Single replacements in a minibinder designed against GlcNAc-PI de-N-acetylase

The starting design is a 63-residue minibinder that lays two helices and a strand against a largely helical surface of GlcNAc-PI de-N-acetylase from the Patescibacteria group. All structures here are computed, and every statement about binding is a prediction drawn from the modelled interface, not a measurement.

Target sequence: MSTIACVFAHPDDEAFGPGGTLAKLARDHEIHIICCTDGDVHNNGLKNVRDKELLASAKILGVKQVHFLKFIDGALSNALYHKLADNLKTRLDKIEPEIIITFDPNGVSGHLDHIAVTSAVNFLFPKLNYVQKIMYFCLKDAERSQISDYFVYMPPGKPKEEVDEIVEISSVWDIKVSAMQAHVSQASDCDWILSIQSKLPKEEWFLVRSKR

Starting design: SIKETVNELIKLVKKATSDDWTEEDRKLLEKLHQQAIDYAKELGYKGFNVKYISDDEYEIILK

On the binder's first helix, L9 and V13 rest on target V184 and A182, while A16 and T17 cover target L55, A56 and I60. In the following loop, binder D19 forms a salt bridge with target K59, and binder W21 lies on target I60. The second helix sets binder R26, L29, E30, H33 and I37 along the target surface from D174 to D191. On the binder's strand, F48, N49 and V50 meet the target segment from V184 to S188, and binder Y52 reaches target V49. Binder D55 pairs with target K52, and binder K63 touches target S188.

All replacements are in the binder. Each mutant is made from, and compared with, the parent sequence, meaning the best design up to that point.

Mutant 1. D19Q decreases predicted affinity. The loop aspartate forms a salt bridge with target K59, whereas the neutral glutamine only grazes that lysine. Binder R26 also loses its hydrogen bonds to the target's D174 backbone and S178. The cost may come from the missing charge pair, from the loosening at R26, or from both. D19 is retained.

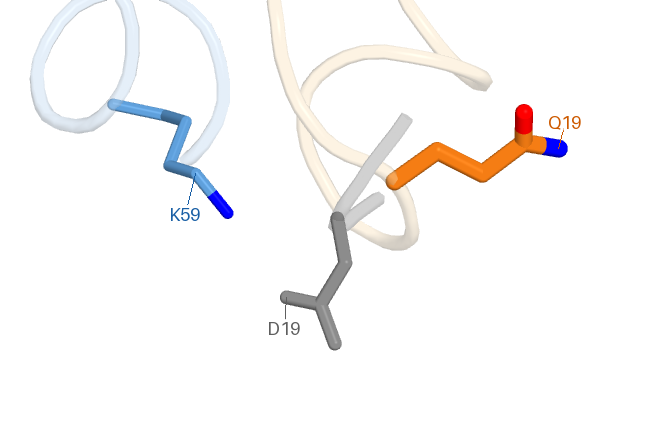
D19Q beside target K59, with the old side chain in gray, the new one in orange and the target in blue. Each close-up shows one of several predicted models, with close polar atoms joined by dashes; a bond that most other predictions lack is treated as absent in the text.

Mutant 2. With L29F, the modelled interface deteriorates. Leucine on the second helix sits against target S178, and the larger phenylalanine instead meets target Q181 and A182. Binder Y52 gains a hydrogen bond to target E53, but binder L9 leaves target V184 and binder R26 loses its hydrogen bond to the target D174 backbone. The ring probably fits only by disturbing other contacts, and leucine stays.

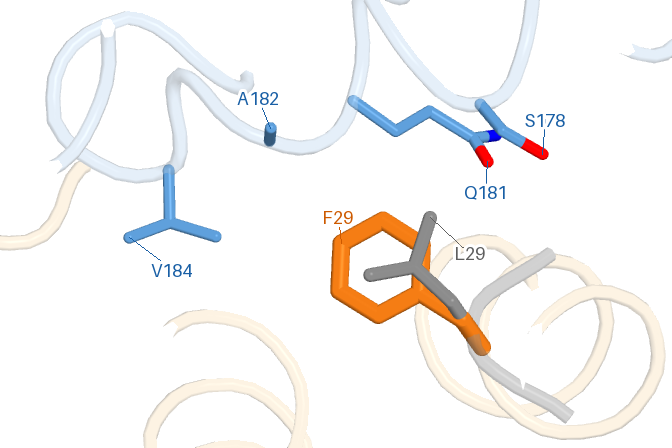
L29F with target S178, Q181, A182 and V184.

Mutant 3. E30W increases predicted affinity. The glutamate, on the second helix, holds a negative charge close to that of target D174. Tryptophan is uncharged and lies against target V177. Relief of repulsion and the new nonpolar contact are both plausible causes, and this mutant does not separate them. E30W is carried into the parent sequence.

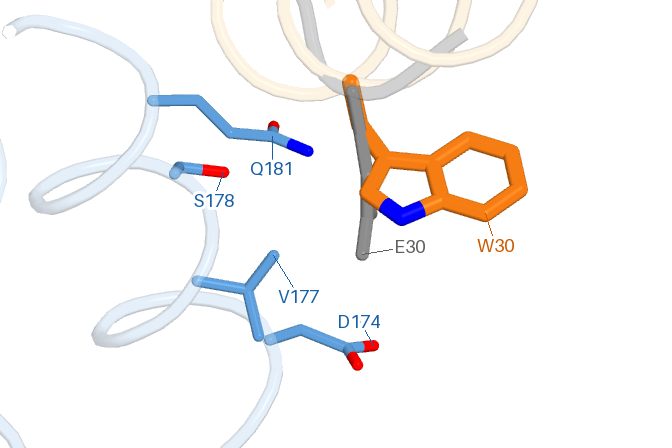
E30W with target D174, V177, S178 and Q181.

Mutant 4. Computed binding goes down sharply with R26K. Arginine on the second helix lies along target D174, I175 and S178, and donates hydrogen bonds to the target's D174 backbone and S178. Lysine keeps the charge but makes only marginal contact with target S178. Gains elsewhere, a salt bridge from binder D19 to target K59 and contact between binder H33 and target C190, do not compensate. The site appears to need the reach and hydrogen-bonding geometry of the guanidinium group, beyond positive charge alone. The parent sequence stands.

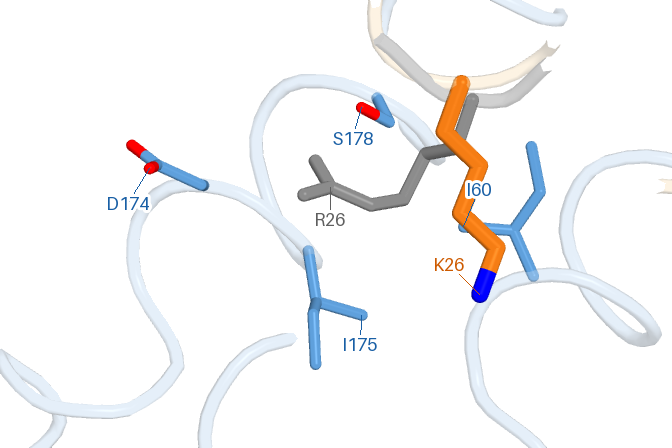
R26K with target I60, D174, I175 and S178.

Mutant 5. R26Y ranks far lower than the parent sequence. The arginine's contacts around target D174 and S178 disappear, and the binder adopts a different pose in which tyrosine touches target G62. A rigid, neutral ring presumably cannot reproduce the bonds that help fix the original orientation. The replacement is discarded.

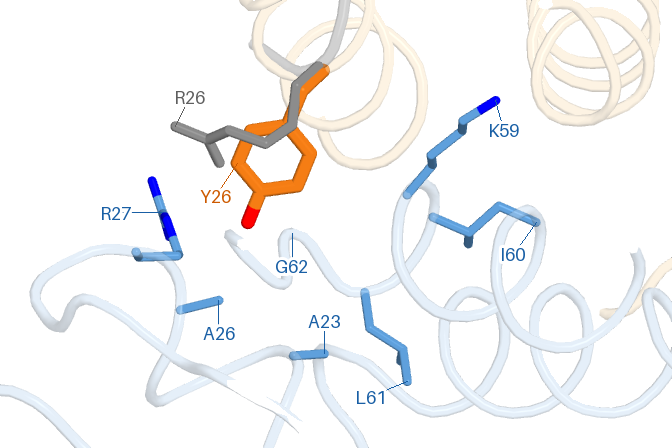
R26Y with target A23, A26, R27 and K59 to G62, the parent binder superposed on the mutant's pose.

Mutant 6. V13F is predicted to be severely damaging. Valine on the first helix fits against the small target residue A182, and with phenylalanine the binder can no longer be placed with confidence. There are thus no reliable new contacts to examine, although too little room for an aromatic ring is a reasonable inference. Valine is kept.

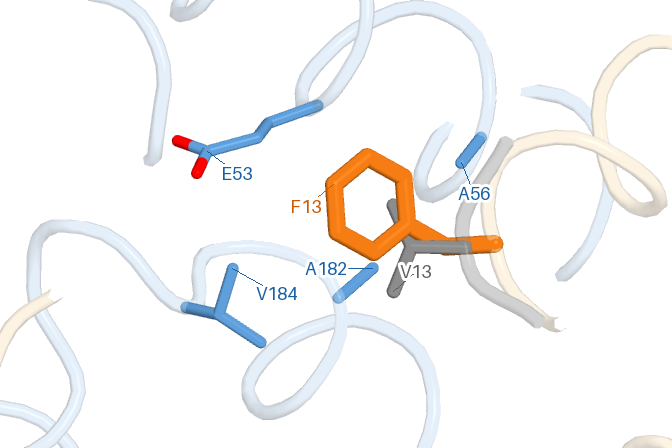
V13F with target E53, A56, A182 and V184.

Mutant 7. Predicted affinity decreases greatly with R26L. Leucine offers nonpolar surface but no side-chain donor to replace the arginine's hydrogen bonds to target D174 and S178, and no dependable pose emerges. Cationic, aromatic and aliphatic substitutes all fare badly here, which suggests a specific need for arginine. R26 remains.

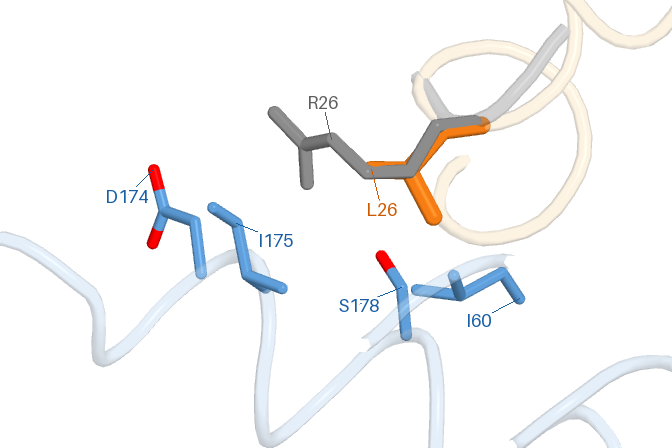
R26L laid onto the parent's pose, with target I60, D174, I175 and S178.

Mutant 8. H33E ranks lower. Histidine on the second helix spans target Q181 and A187, of which glutamate keeps only Q181. Binder L29 shifts from target S178 to A182, and binder F48 gains contact with target V184 and a backbone hydrogen bond to target S188. These gains are apparently outweighed by loss of the ring's packing, perhaps together with a new negative charge in the vicinity of target D191. Histidine is retained.

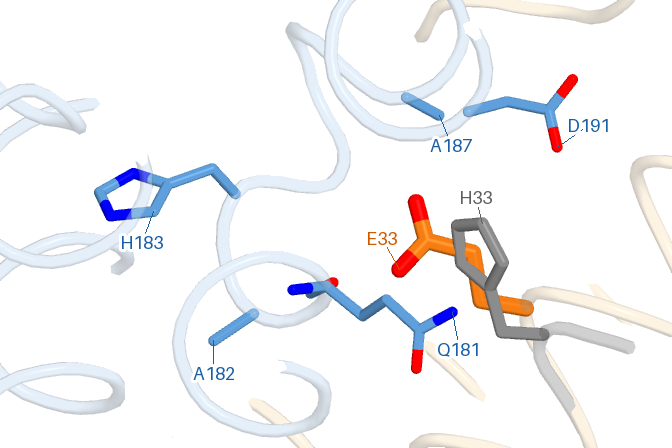
H33E with target Q181, A182, H183, A187 and D191.

Mutant 9. With I37L, the modelled interface improves. Both isomers, on the second helix, rest against target D191, but in the mutant binder H33 does so too. Moving the side-chain branch one carbon away from the backbone may let this part of the helix settle better, and leucine generally suits helices more than isoleucine does. The parent sequence becomes E30W + I37L.

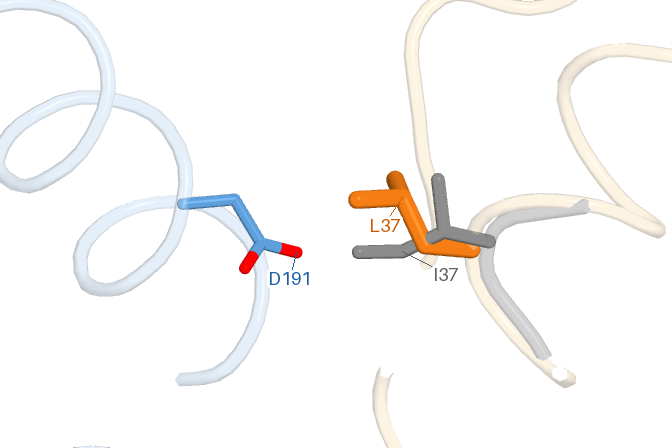
I37L beside target D191.

Mutant 10. Y52R causes a large decrease in predicted affinity. The strand tyrosine lies against target V49 and S185, whereas the arginine mutant has no reliably modelled position on the target. A broad aromatic face probably suits this partly nonpolar patch better than a flexible, charged chain does. Tyrosine stays.

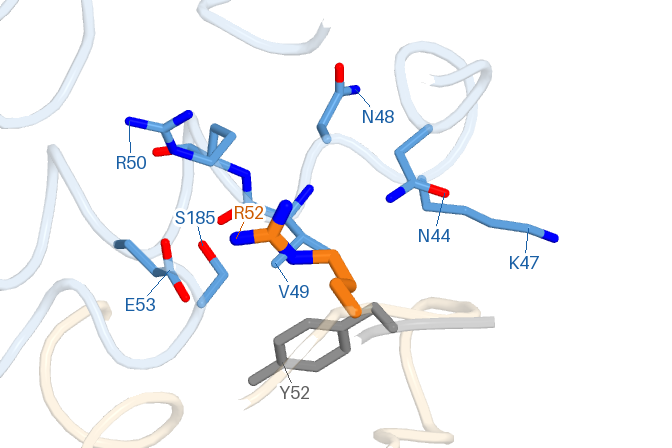
Y52R laid onto the parent's pose, with target residues including V49, R50, E53 and S185.

Mutant 11. Computed binding goes down with L37Q. Like leucine, glutamine contacts target D191, and it adds a hydrogen bond to the backbone of target A187. Binder K41 also gains a salt bridge with target D191, and binder Y52 reaches target V184. However, binder H33 loses its hydrogen bond and packing with target D191, and binder N49 no longer packs against target S188. Together with I37L, this suggests that position 37 matters partly through how it seats H33, and that added polar contacts need not repay those they displace. Leucine is kept.

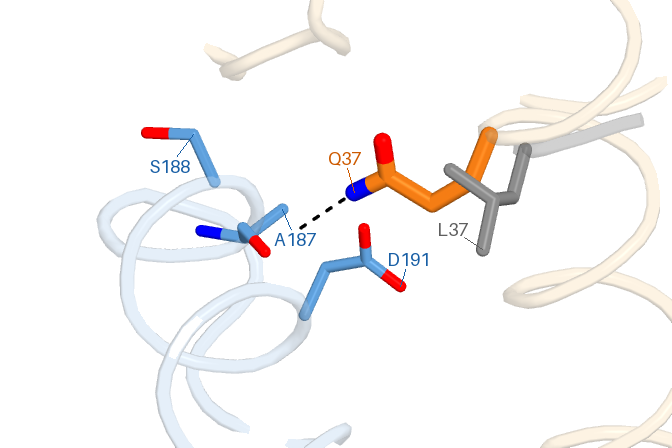
L37Q with target A187, S188 and D191.

Mutant 12. S18H ranks much lower. In the loop after the first helix, serine makes a backbone hydrogen bond to target K59, which histidine merely brushes. The losses extend across the interface: binder R26 gives up its hydrogen bond to target S178, and binder H33 and N49 lose packing against target D191 and S188, respectively. The larger residue may alter the loop enough to shift the rest of the binder. It is not carried forward.

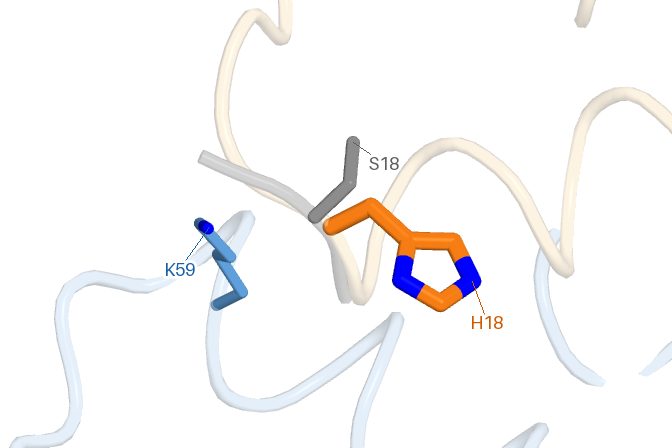
S18H beside target K59.

Mutant 13. W30M is predicted to be advantageous. In the current parent sequence, tryptophan only skims target V177, S178 and Q181, while methionine settles against target D174, V177 and S178. Binder L29 gains contact with target Q181, although binder L37 loses its packing against target D191. Both tryptophan and methionine avoid the original glutamate's charge, and the flexible methionine seems to follow the surface more closely. M30 joins L37 in the parent sequence.

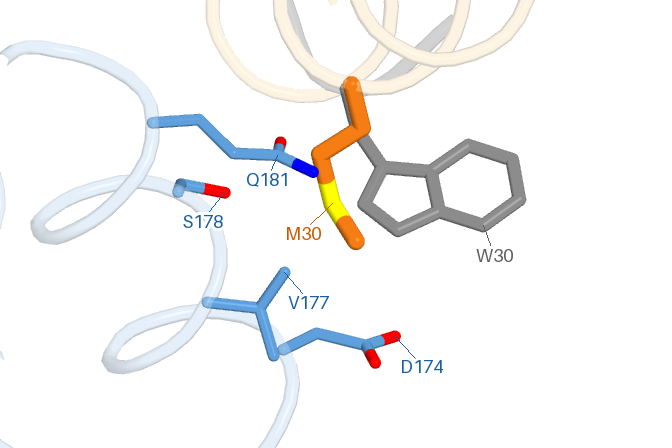
W30M with target D174, V177, S178 and Q181.

Mutant 14. The modelled interface deteriorates greatly with D55F. This loop aspartate, paired with target K52 in the starting design, has only glancing contact with target N48, V49 and K52 in the parent sequence. Even so, phenylalanine leaves the binder without a confident placement. Such light contacts do not explain the size of the effect. Aspartate is retained.

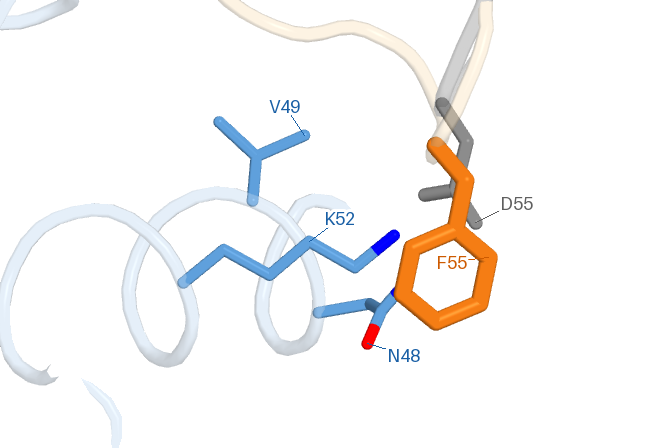
D55F laid onto the parent's pose, with target N48, V49 and K52.

Mutant 15. K63Y is predicted to be highly damaging. The terminal lysine touches target S188, whereas the tyrosine meets target W173 and K202 in a different binder pose. The new arrangement appears to be a poor substitute, but the lysine's modest contact does not reveal why the binder moves. The parent sequence is unchanged.

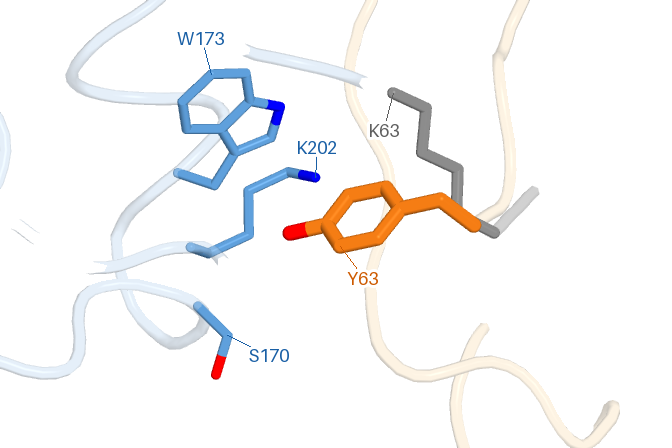
K63Y with target S170, W173 and K202, the parent binder superposed on the mutant's pose.

Mutant 16. With V50M, computed binding goes down steeply. The strand valine sits against target V184, and methionine yields no trustworthy pose. A short, β-branched residue favors strand geometry, so the longer chain may crowd the contact or unsettle the neighboring hydrogen bonds from binder F48 and N49. Valine remains.

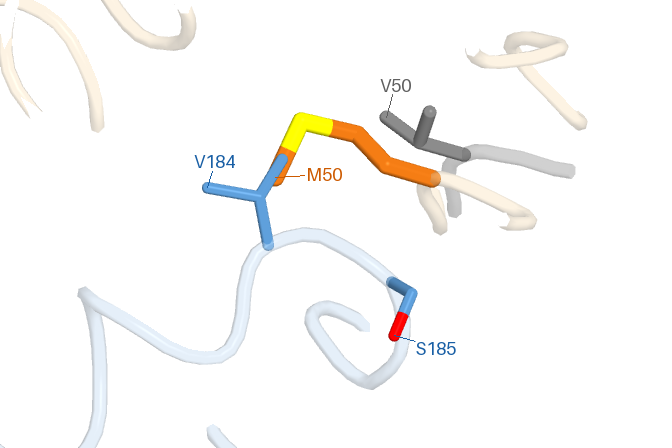
V50M laid onto the parent's pose, with target V184 and S185.

The best design overall is mutant 13, which is E30M + I37L relative to the starting design. It ranks far higher than the start, and its interface is predicted with confidence.

Final design: SIKETVNELIKLVKKATSDDWTEEDRKLLMKLHQQALDYAKELGYKGFNVKYISDDEYEIILK

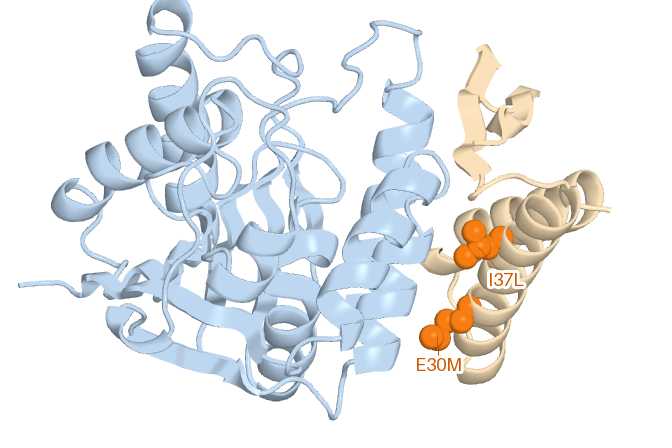
The final complex, with the target in pale blue, the binder in pale orange and the side chains of E30M + I37L as orange spheres.

Against this target, the predictions favor a binder that combines specific hydrogen bonds with compact nonpolar packing. Binder position 26 calls for arginine, bonded to the target's D174 backbone and S178, and position 33 does better with histidine than glutamate against target Q181, A187 and D191. The backbone of binder S18 holds target K59. Binder F48 and N49 hydrogen-bond to the target segment from S185 to S188, although no replacement tests them. Packing favors valine at binder positions 13 and 50, opposite target A182 and V184, leucine at 29, and tyrosine at 52 against target L46, V49 and S185. The predicted gains lie on the second helix, with a flexible, uncharged side chain at 30 beside target D174 and V177, and leucine at 37, which may help seat binder H33.

The predictions disfavor acidic residues at binder positions 30 and 33, added bulk at 13, 18, 29 and 50, glutamine at 19 or 37, and arginine at 52. They also argue against aromatic replacements at loop positions 55 and 63, where light contact with the target does not mean that a residue is free to change.